Engineer: The target is TnpR, the resolvase of transposon Tn2501 from Pseudomonadota, possibly just one domain of it. The binder is an antibody Fv.

Target: MSRAFLYARVSTVEQTAENQIAEAKAAGFAIRPNRIITETISGSVAARQRPEFRRLLDRLEDGDVLVVTKLDRLGRSALDVRATVDALASLGVRLHCLALGGVDLTSWTPALTL

Starting binder: VH: EVQLVESGGGLVQPGGSLRLSCAASGFTFSDHAMNWVRQAPGKGLEWVGDIISKDYGGTTHYAESVKGRFTISRDDSKNSLYLQMNSLKTEDTAVYYCARVVLELLDGDGEALYFDPWGQGTTVTVSS VL: DIVMTQTPLSLSVTPGQPASISCKSSQSLVFSKDYYELNWVLQKPGQSPQRLIYEASNRASGVPDRFSGSGSGTDFTLKISRVEAEDVGVYYCMQNLMGPTFGQGTKLEIK

Predicted starting complex, target first:
């Protein structure tokens, strides 16, 4: 049985991750509370510079699932997101973005291609 | 002035190999992802592949139509992008463009991405 | 791959009249709230492609204000309010969300 994680990024301290958590549950992901990773940080900060996201990457293992609500949770630009997806794919982690209909984004990388 | 100049195109038989170069000037080449895009005669644009900067891991990605046959590389010390094309097919006949990725800062919410500039292209013809 | 479908594939327009080009993607191009990885590129006759619109609605530097982009999700539109002779060429939409792909192109001609 695979472990599922949610990464929820908000831009200000007044914002909460409640909507992102609710969206993941509504999409059918049963994510244990200790696997919900929240971070208050600007979307303009590169993914590899986000402290909580870096710690999450260190926790993830082959066969894990990572859920985000939108792509800007994974980077500050499509290029940054592409680098993040490549890193997750090299770890054997499956990535779902809910705004894109739950498509497994790691199927787009050459590291997962035969 | 930012410039990209492709070279190395020519006539080659099916099954052959060819190496394209893209010489960059007027910007810090090592900071930018670079793309190859091709256009078959009378047809539209088709993305071939890209290579991102070393700061983002230096990885390459390819269109399915060229995967396993084409290899993209860069030499940041020479401000040069390369496309090694092996096992060429007649459907690889096209003008090949290199294009620089530009990141434009958005107000507080990341960076927009677009291609600018494009080179003038180099023609590859694969024919018996 | 994300499939980009343009309509029409060809336009013939009287100078001074408006033009409109539709681009539909096979999946949402949303990156963040109100930001979509959708670009428009123009290739004038005999030239290499050049940037036109980025992030669905932002004009590139030097692009006249008669060009405007709009849309969201999967449906995007490029409009030219008054077509001029210099606008002739092929217009491509392009997604750059994952593995860039282009629409088929829309050829704009002067009637």
């Amino acid at each position: 049985m695979s472990r599922a994680f949610l990464y929820a990024r908000v831009s200000t301290v007044e914002q909460t991750a409640e909507n992102q958590i609710a969206e993941a549950k509504a999409a059918g992901f049963a994510i244990r509370p200790n696997r919900i990773i929240t971070e208050t940080i600007s979307g303009s900060v590169a993914a590899r510079q986000r402290p909580e996201f870096r710690r999450l990457l260190d926790r993830l293992e082959d066969g894990d699932v990572l859920v985000v609500t939108k792509l800007d949770r994974l980077g500050r630009s499509a290029l940054d997101v592409r680098a993040t997806v490549d890193a997750l794919a090299s770890l054997g982690v499956r990535l779902h973005c809910l705004a894109l209909g739950g498509v497994d984004l790691t199927s787009w990388t050459p590291a997962l291609t035969l | 002035e930012v410039q990209l100049v492709e070279s190395g195109g020519g006539l080659v038989q099916p099954g052959g190999s060819l190496r394209l170069s893209c010489a960059a000037s007027g910007f810090t080449f090592s900071d930018h992802a670079m793309n190859w895009v091709r256009q078959a005669p009378g047809k539209g644009l088709e993305w071939v592949g890209d290579i991102i900067s070393k700061d983002y891991g230096g990885t390459t990605h390819y269109a399915e139509s060229v995967k396993g046959r084409f290899t993209i590389s860069r030499d940041d010390s020479k401000n040069s992008l390369y496309l090694q094309m092996n096992s060429l097919k007649t459907e690889d006949t096209a003008v090949y463009y290199c294009a620089r990725v530009v990141l434009e800062l958005l107000d507080g919410d990341g960076e927009a991405l677009y291609f600018d500039p494009w080179g003038q292209g180099t023609t590859v013809t694969v024919s018996s | 791959d994300i499939v980009m479908t343009q309509t029409p594939l060809s336009l013939s327009v009287t100078p001074g009249q408006p033009a409109s080009i539709s681009c539909k993607s096979s999946q949402s191009l949303v990156f963040s709230k109100d930001y979509y990885e959708l670009n428009w590129v123009l290739q004038k006759p005999g030239q290499s492609p050049q940037r036109l619109i980025y992030e669905a609605s932002n004009r590139a530097s030097g692009v006249p204000d008669r060009f405007s982009g709009s849309g969201s999700g999967t449906d995007f539109t490029l409009k030219i309010s008054r077509v001029e002779a210099e606008d002739v060429g092929v217009y491509y939409c392009m997604q750059n969300l994952m593995g860039p792909t282009f629409g088929q192109g829309t050829k704009l001609e002067i009637k």

What is the site like?

Analyst: It is a patch of helices and neighbouring loops. All structures and binding effects here are model predictions, so experiments might show something different. Numbering is sequential along each chain, and each variant is compared with the best design so far, the parent.

Engineer: The first trial mutates VH leucine 103 to glutamate, in CDR-H3. The start has no reliable pose, so leucine's contacts are unknown. Does this make binding less effective?

Analyst: No, it is predicted to be more effective, and this becomes the parent. Glu103 forms a salt bridge with target Arg76, which probably helps settle the loop.

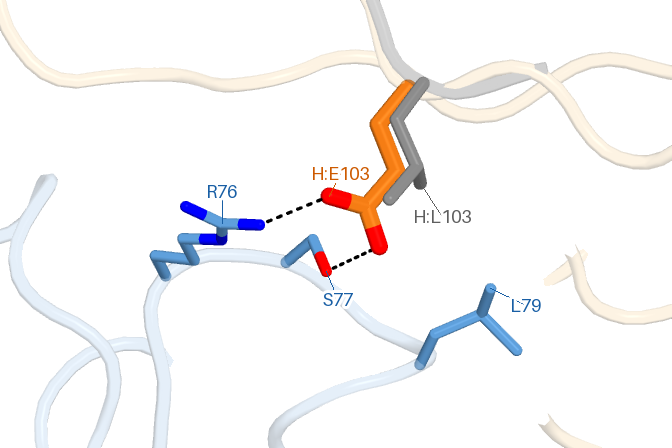
VH leucine 103 to glutamate, with the old side chain gray, the new one orange, and target Arg76, Ser77 and Leu79 blue. Each close-up shows one of several predicted models, with close polar atoms joined by dashes; the text goes by what most predictions agree on, which may be fewer bonds.

Engineer: In the same loop, VH Glu111 lies against target Arg76 and forms a salt bridge with it. Would glutamate 111 to aspartate be a gain or a loss?

Analyst: Neither, by prediction, so the parent stays. Aspartate keeps both interactions and adds a backbone hydrogen bond with Arg76. Elsewhere, VL Ile2 meets target Trp108, while VH Asp109 nears the like-charged target Asp72. The two acids seem interchangeable here.

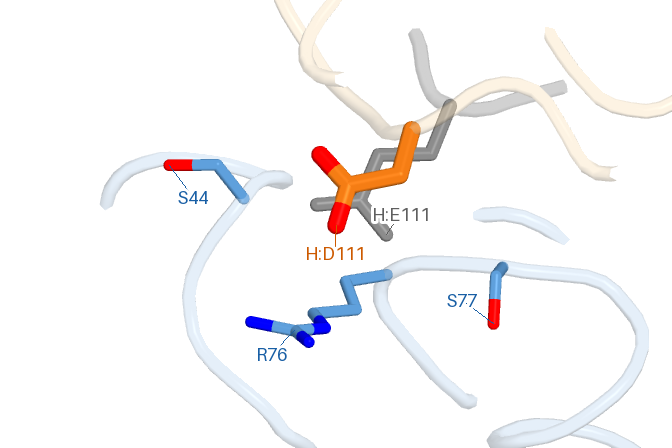
VH glutamate 111 to aspartate, with target Ser44, Arg76 and Ser77.

Engineer: Characterise VH glutamate 111 to tyrosine, which replaces that same partner of Arg76.

Analyst: Very favourable: modelled binding improves greatly, and tyrosine is carried forward. It gives up the salt bridge but rests against target Ser44 and Arg76, with a backbone hydrogen bond to the latter. VL Val30 also reaches target Ala99, while VH Leu113 leaves target Ser77. Aspartate makes the backbone bond too, so the likelier benefit is a broad aromatic ring against arginine.

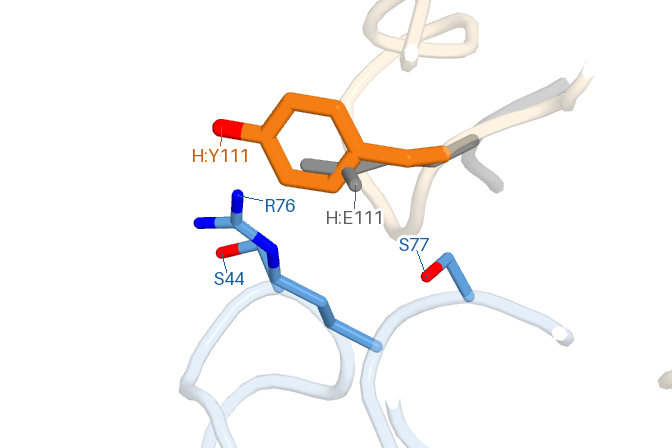
VH glutamate 111 to tyrosine, with target Ser44, Arg76 and Ser77.

Engineer: VL Leu97, in CDR-L3, contacts target Leu71. Does leucine 97 to arginine leave binding intact?

Analyst: No, predicted binding is severely impaired, and leucine stays. The variant has no dependable pose. Presumably this hydrophobic contact cannot accommodate a long, charged side chain.

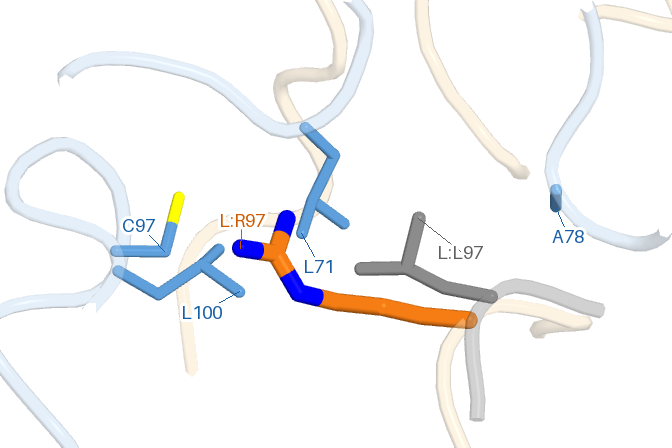
VL leucine 97 to arginine, laid onto the parent's pose, with target Leu71, Ala78, Cys97 and Leu100.

Engineer: VH Ile52, in CDR-H2, grazes target Leu79, Arg82 and Ala83. Might isoleucine 52 to leucine bind more poorly?

Analyst: No, similar binding is expected, and the parent stands. Leucine sits against Leu79 and Ala83, apparently doing much the same hydrophobic job. New backbone hydrogen bonds, from VH Asp55 to target Arg48 and VH Asp109 to target Ser44, bring no evident advantage.

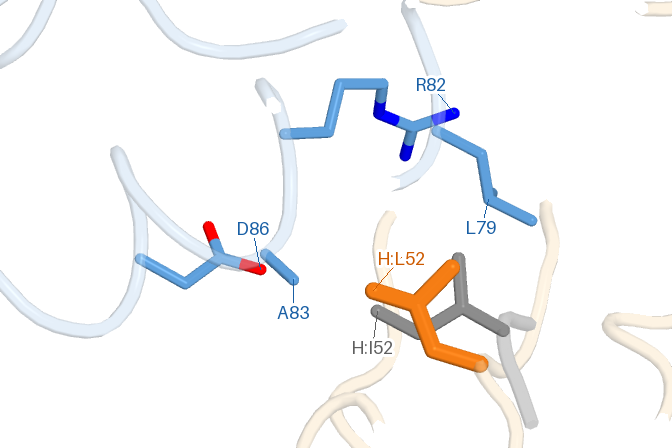
VH isoleucine 52 to leucine, with target Leu79, Arg82, Ala83 and Asp86.

Engineer: VH Tyr111 touches target Ser44 and Arg76 and bonds to the arginine's backbone. Is tyrosine 111 to proline a gain or a loss?

Analyst: A predicted loss, so it is dropped. Proline contacts target Ser77 instead. It lacks both the aromatic ring and a backbone NH, which may outweigh a new hydrogen bond from VH Thr59 to target Arg82 and contact between VH Leu105 and target Ser44.

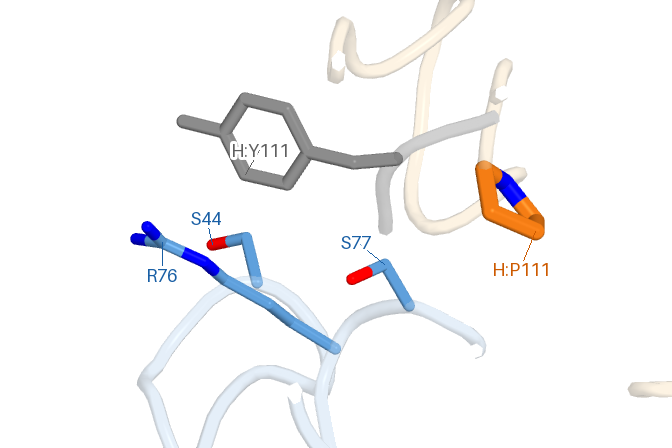
VH tyrosine 111 to proline, with target Ser44, Arg76 and Ser77.

Engineer: From those same tyrosine contacts, characterise VH tyrosine 111 to glutamine.

Analyst: Very unfavourable: computed binding suffers greatly, and tyrosine stays. Glutamine still touches target Arg76 but loses Ser44 and the backbone bond. A flexible amide seems a poor substitute for the ring, though the contacts don't explain why it costs more than proline.

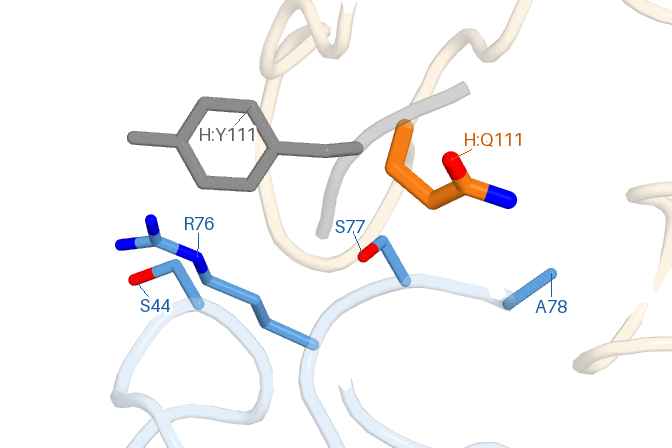
VH tyrosine 111 to glutamine, with target Ser44, Arg76, Ser77 and Ala78.

Engineer: VL Val30, in CDR-L1, rests on target Ala99. Does valine 30 to leucine leave binding intact?

Analyst: Yes, essentially untouched in the prediction, and valine is kept. Leucine only brushes target Leu71, and VL Phe31 loses its backbone bonds to target Leu71 and Asp72. Why that costs so little is unclear.

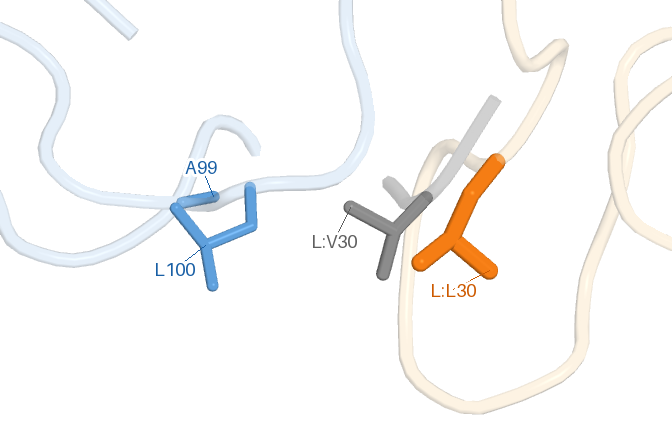
VL valine 30 to leucine, with target Ala99 and Leu100.

Engineer: VH Asp50, in CDR-H2, forms a salt bridge with target Arg82, and VH Gly110, in CDR-H3, skims target Gly43, Ser44 and Arg76. Might aspartate 50 to glycine plus glycine 110 to glutamate bind more poorly?

Analyst: Yes, poorer binding is expected, and neither is kept. Neither new residue holds a target contact. VL Val30 leaves target Ala99 and VL Phe31 loses its backbone bond to target Leu71, though VH Asp55 gains one to target Arg48. The missing salt bridge is a plausible cause, but the mutations' effects cannot be separated.

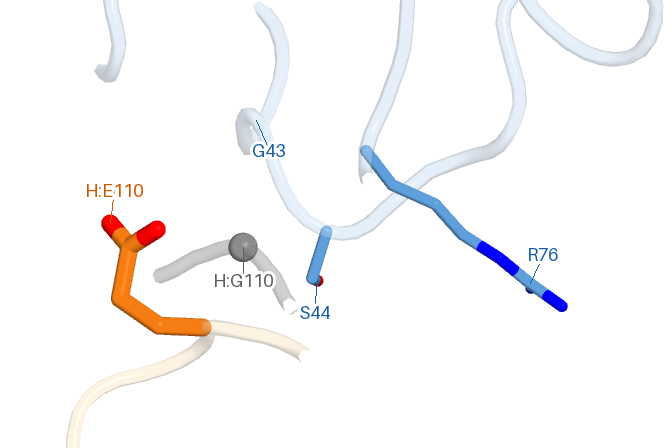
VH glycine 110 to glutamate, with target Gly43, Ser44 and Arg76.

Engineer: VL Tyr35, in CDR-L1, makes no lasting contact with the target. Would tyrosine 35 to arginine be a gain or a loss?

Analyst: A predicted gain, giving a new parent. Arg35 only grazes target Arg76, a like charge, which doesn't explain it. The benefit may be indirect: VH Thr59 gains a hydrogen bond to target Arg82, and VH Leu113 regains target Ser77.

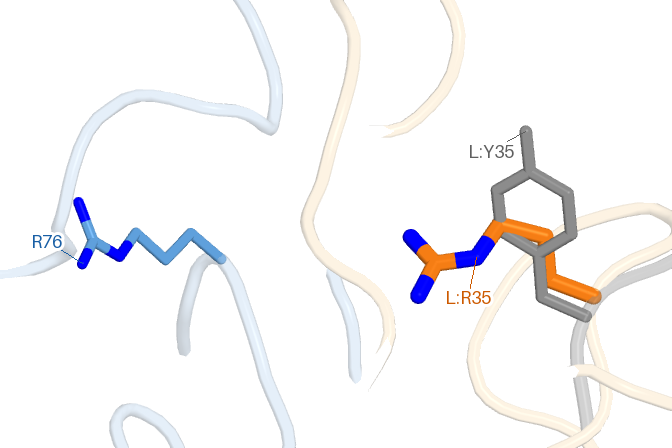
VL tyrosine 35 to arginine, with target Arg76.

Engineer: VH Leu113, in CDR-H3, lies against target Ser77, Ala78 and Leu79, while VL Glu37, in CDR-L1, has no stable target contact. Characterise leucine 113 to aspartate together with glutamate 37 to leucine.

Analyst: Favourable: modelled binding improves, and both are carried forward. Asp113 touches Ala78 and Leu79 and hydrogen-bonds to the Leu79 backbone, while Leu37 covers Ala78. Aspartate suits the exposed NH groups at a helix's start, and leucine suits alanine's methyl group, so either or both could help. Meanwhile, VH Thr59 loses that hydrogen bond to target Arg82, and VH Tyr111 leaves target Ser44.

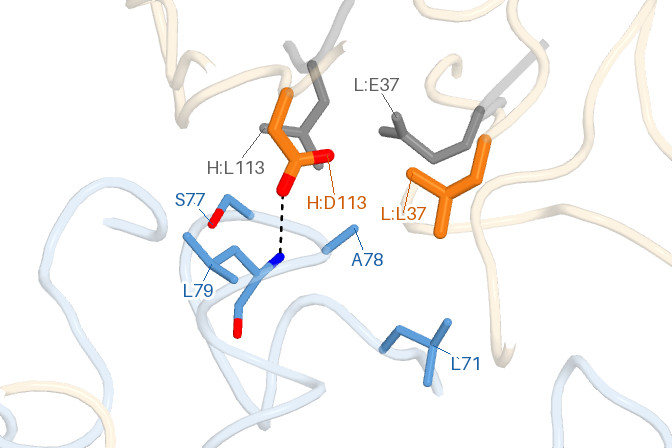
VH leucine 113 to aspartate and VL glutamate 37 to leucine, with target Leu71, Ser77, Ala78 and Leu79.

Engineer: With VH Asp113 at that helix and VL Ser32, in CDR-L1, against target Asp72, does aspartate 113 to serine plus serine 32 to glutamate leave binding intact?

Analyst: No, predicted binding is impaired, so the parent stays. Ser113 keeps the bond to the target Leu79 backbone and also bonds to Ser77. Glu32 presses its negative charge against Asp72. Repulsion may be responsible, but so may the loss of aspartate's charge and packing.

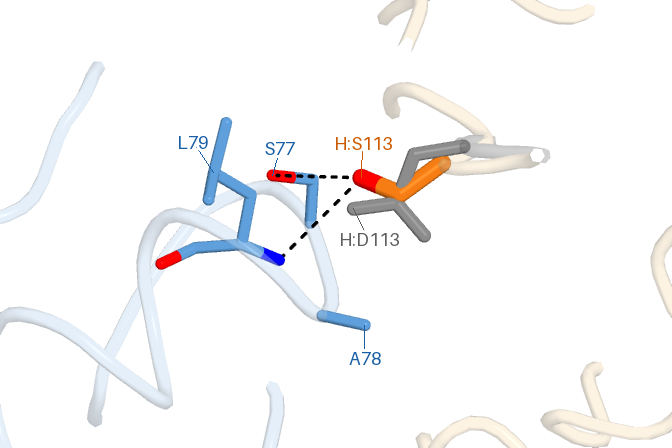
VH aspartate 113 to serine, with target Ser77, Ala78 and Leu79.

Engineer: VH Ile52 now sits against target Leu79, Arg82 and Ala83. Might isoleucine 52 to glutamine bind more poorly?

Analyst: No, binding is expected to be similar, and isoleucine stays. Glutamine touches Leu79 and bonds to its backbone, perhaps offsetting the reduced packing. VH Tyr111 regains target Ser44, while VH Thr59 loses a backbone bond to target Arg82.

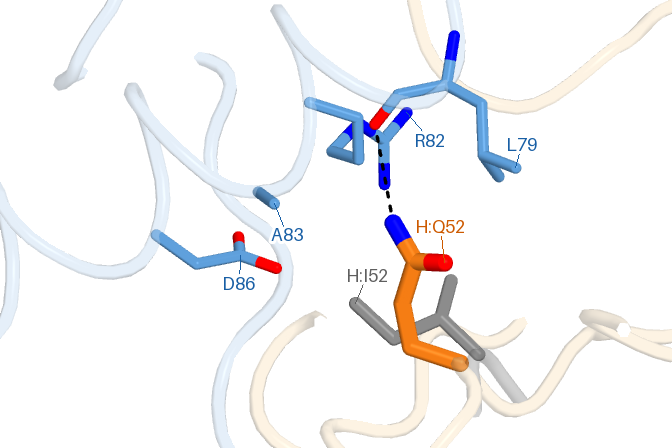
VH isoleucine 52 to glutamine, with target Leu79, Arg82, Ala83 and Asp86.

Engineer: VL Met98, in CDR-L3, contacts target Trp108 and Thr109. Would methionine 98 to valine be a gain or a loss?

Analyst: Neither, as modelled, so methionine remains. Valine keeps only Trp108, suggesting that a smaller hydrophobic side chain suffices.

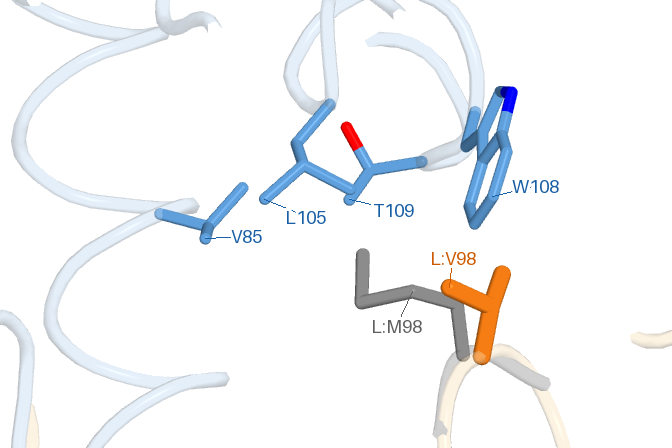
VL methionine 98 to valine, with target Val85, Leu105, Trp108 and Thr109.

Engineer: VH Asp109, in CDR-H3, lightly touches target Ser42, Gly43 and Ser44. Characterise aspartate 109 to tyrosine.

Analyst: Neutral: predicted binding is about the same, and the parent stands. Tyrosine finds no consistent partner, so this side chain probably contributes little.

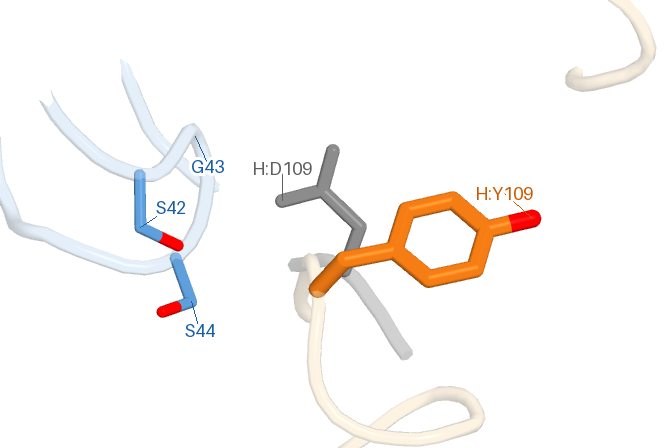
VH aspartate 109 to tyrosine, with target Ser42, Gly43 and Ser44.

Engineer: VL Arg35 grazes target Arg76, and VL Asn96, in CDR-L3, grazes target Ala78. Does arginine 35 to threonine plus asparagine 96 to leucine leave binding intact?

Analyst: Yes, computed binding is essentially unchanged, and neither is adopted. Thr35 has no persistent contact, and Leu96 just reaches Ala78. Arginine itself may be dispensable at 35, although the mutations could offset each other.

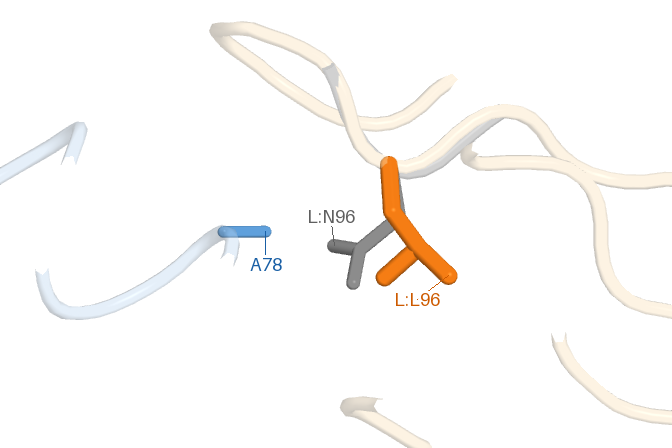
VL asparagine 96 to leucine, with target Ala78.

Engineer: Which design is best overall?

Analyst: The current parent, carrying VH Glu103, Tyr111 and Asp113 with VL Arg35 and Leu37. It is predicted to bind far better than the start, with a confidently modelled interface.

Final binder: VH: EVQLVESGGGLVQPGGSLRLSCAASGFTFSDHAMNWVRQAPGKGLEWVGDIISKDYGGTTHYAESVKGRFTISRDDSKNSLYLQMNSLKTEDTAVYYCARVVEELLDGDGYADYFDPWGQGTTVTVSS VL: DIVMTQTPLSLSVTPGQPASISCKSSQSLVFSKDRYLLNWVLQKPGQSPQRLIYEASNRASGVPDRFSGSGSGTDFTLKISRVEAEDVGVYYCMQNLMGPTFGQGTKLEIK

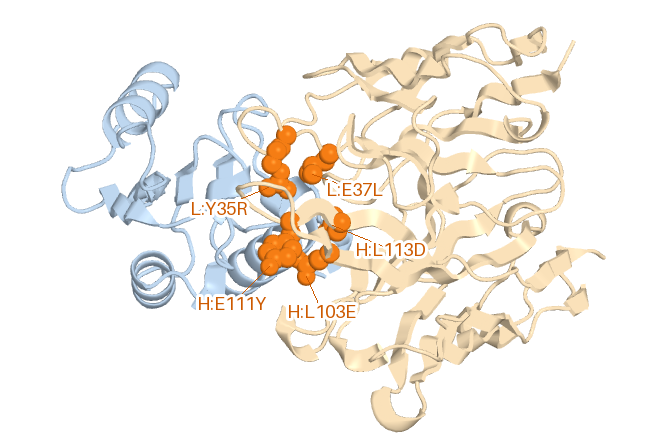
The final complex, with the target pale blue, the binder pale orange, and side chains that differ from the start as orange spheres.

Engineer: What does this target want from a binder?

Analyst: The predictions favour an acid at VH 103 and tyrosine at VH 111, both engaging target Arg76. At target Ala78 and Leu79, they favour VH Asp113 paired with VL Leu37. Further along that helix, VH Asp50 pairs with target Arg82, and VH Thr59 and His61, neither varied here, hydrogen-bond to target Asp86.

They also favour a hydrophobic side chain at VL 97, where leucine meets target Leu71, Leu100 and Trp108. VL Phe31, also unvaried, adds broad packing and backbone bonds to target Leu71 and Asp72. VH 52 and 109 and VL 30 and 98 tolerate the substitutions tried.

They disfavour arginine at VL 97 and proline or glutamine at VH 111. Less certainly, since these come in pairs, they argue against removing VH Asp50 or Asp113, or placing glutamate at VH 110 or at VL 32, beside target Asp72.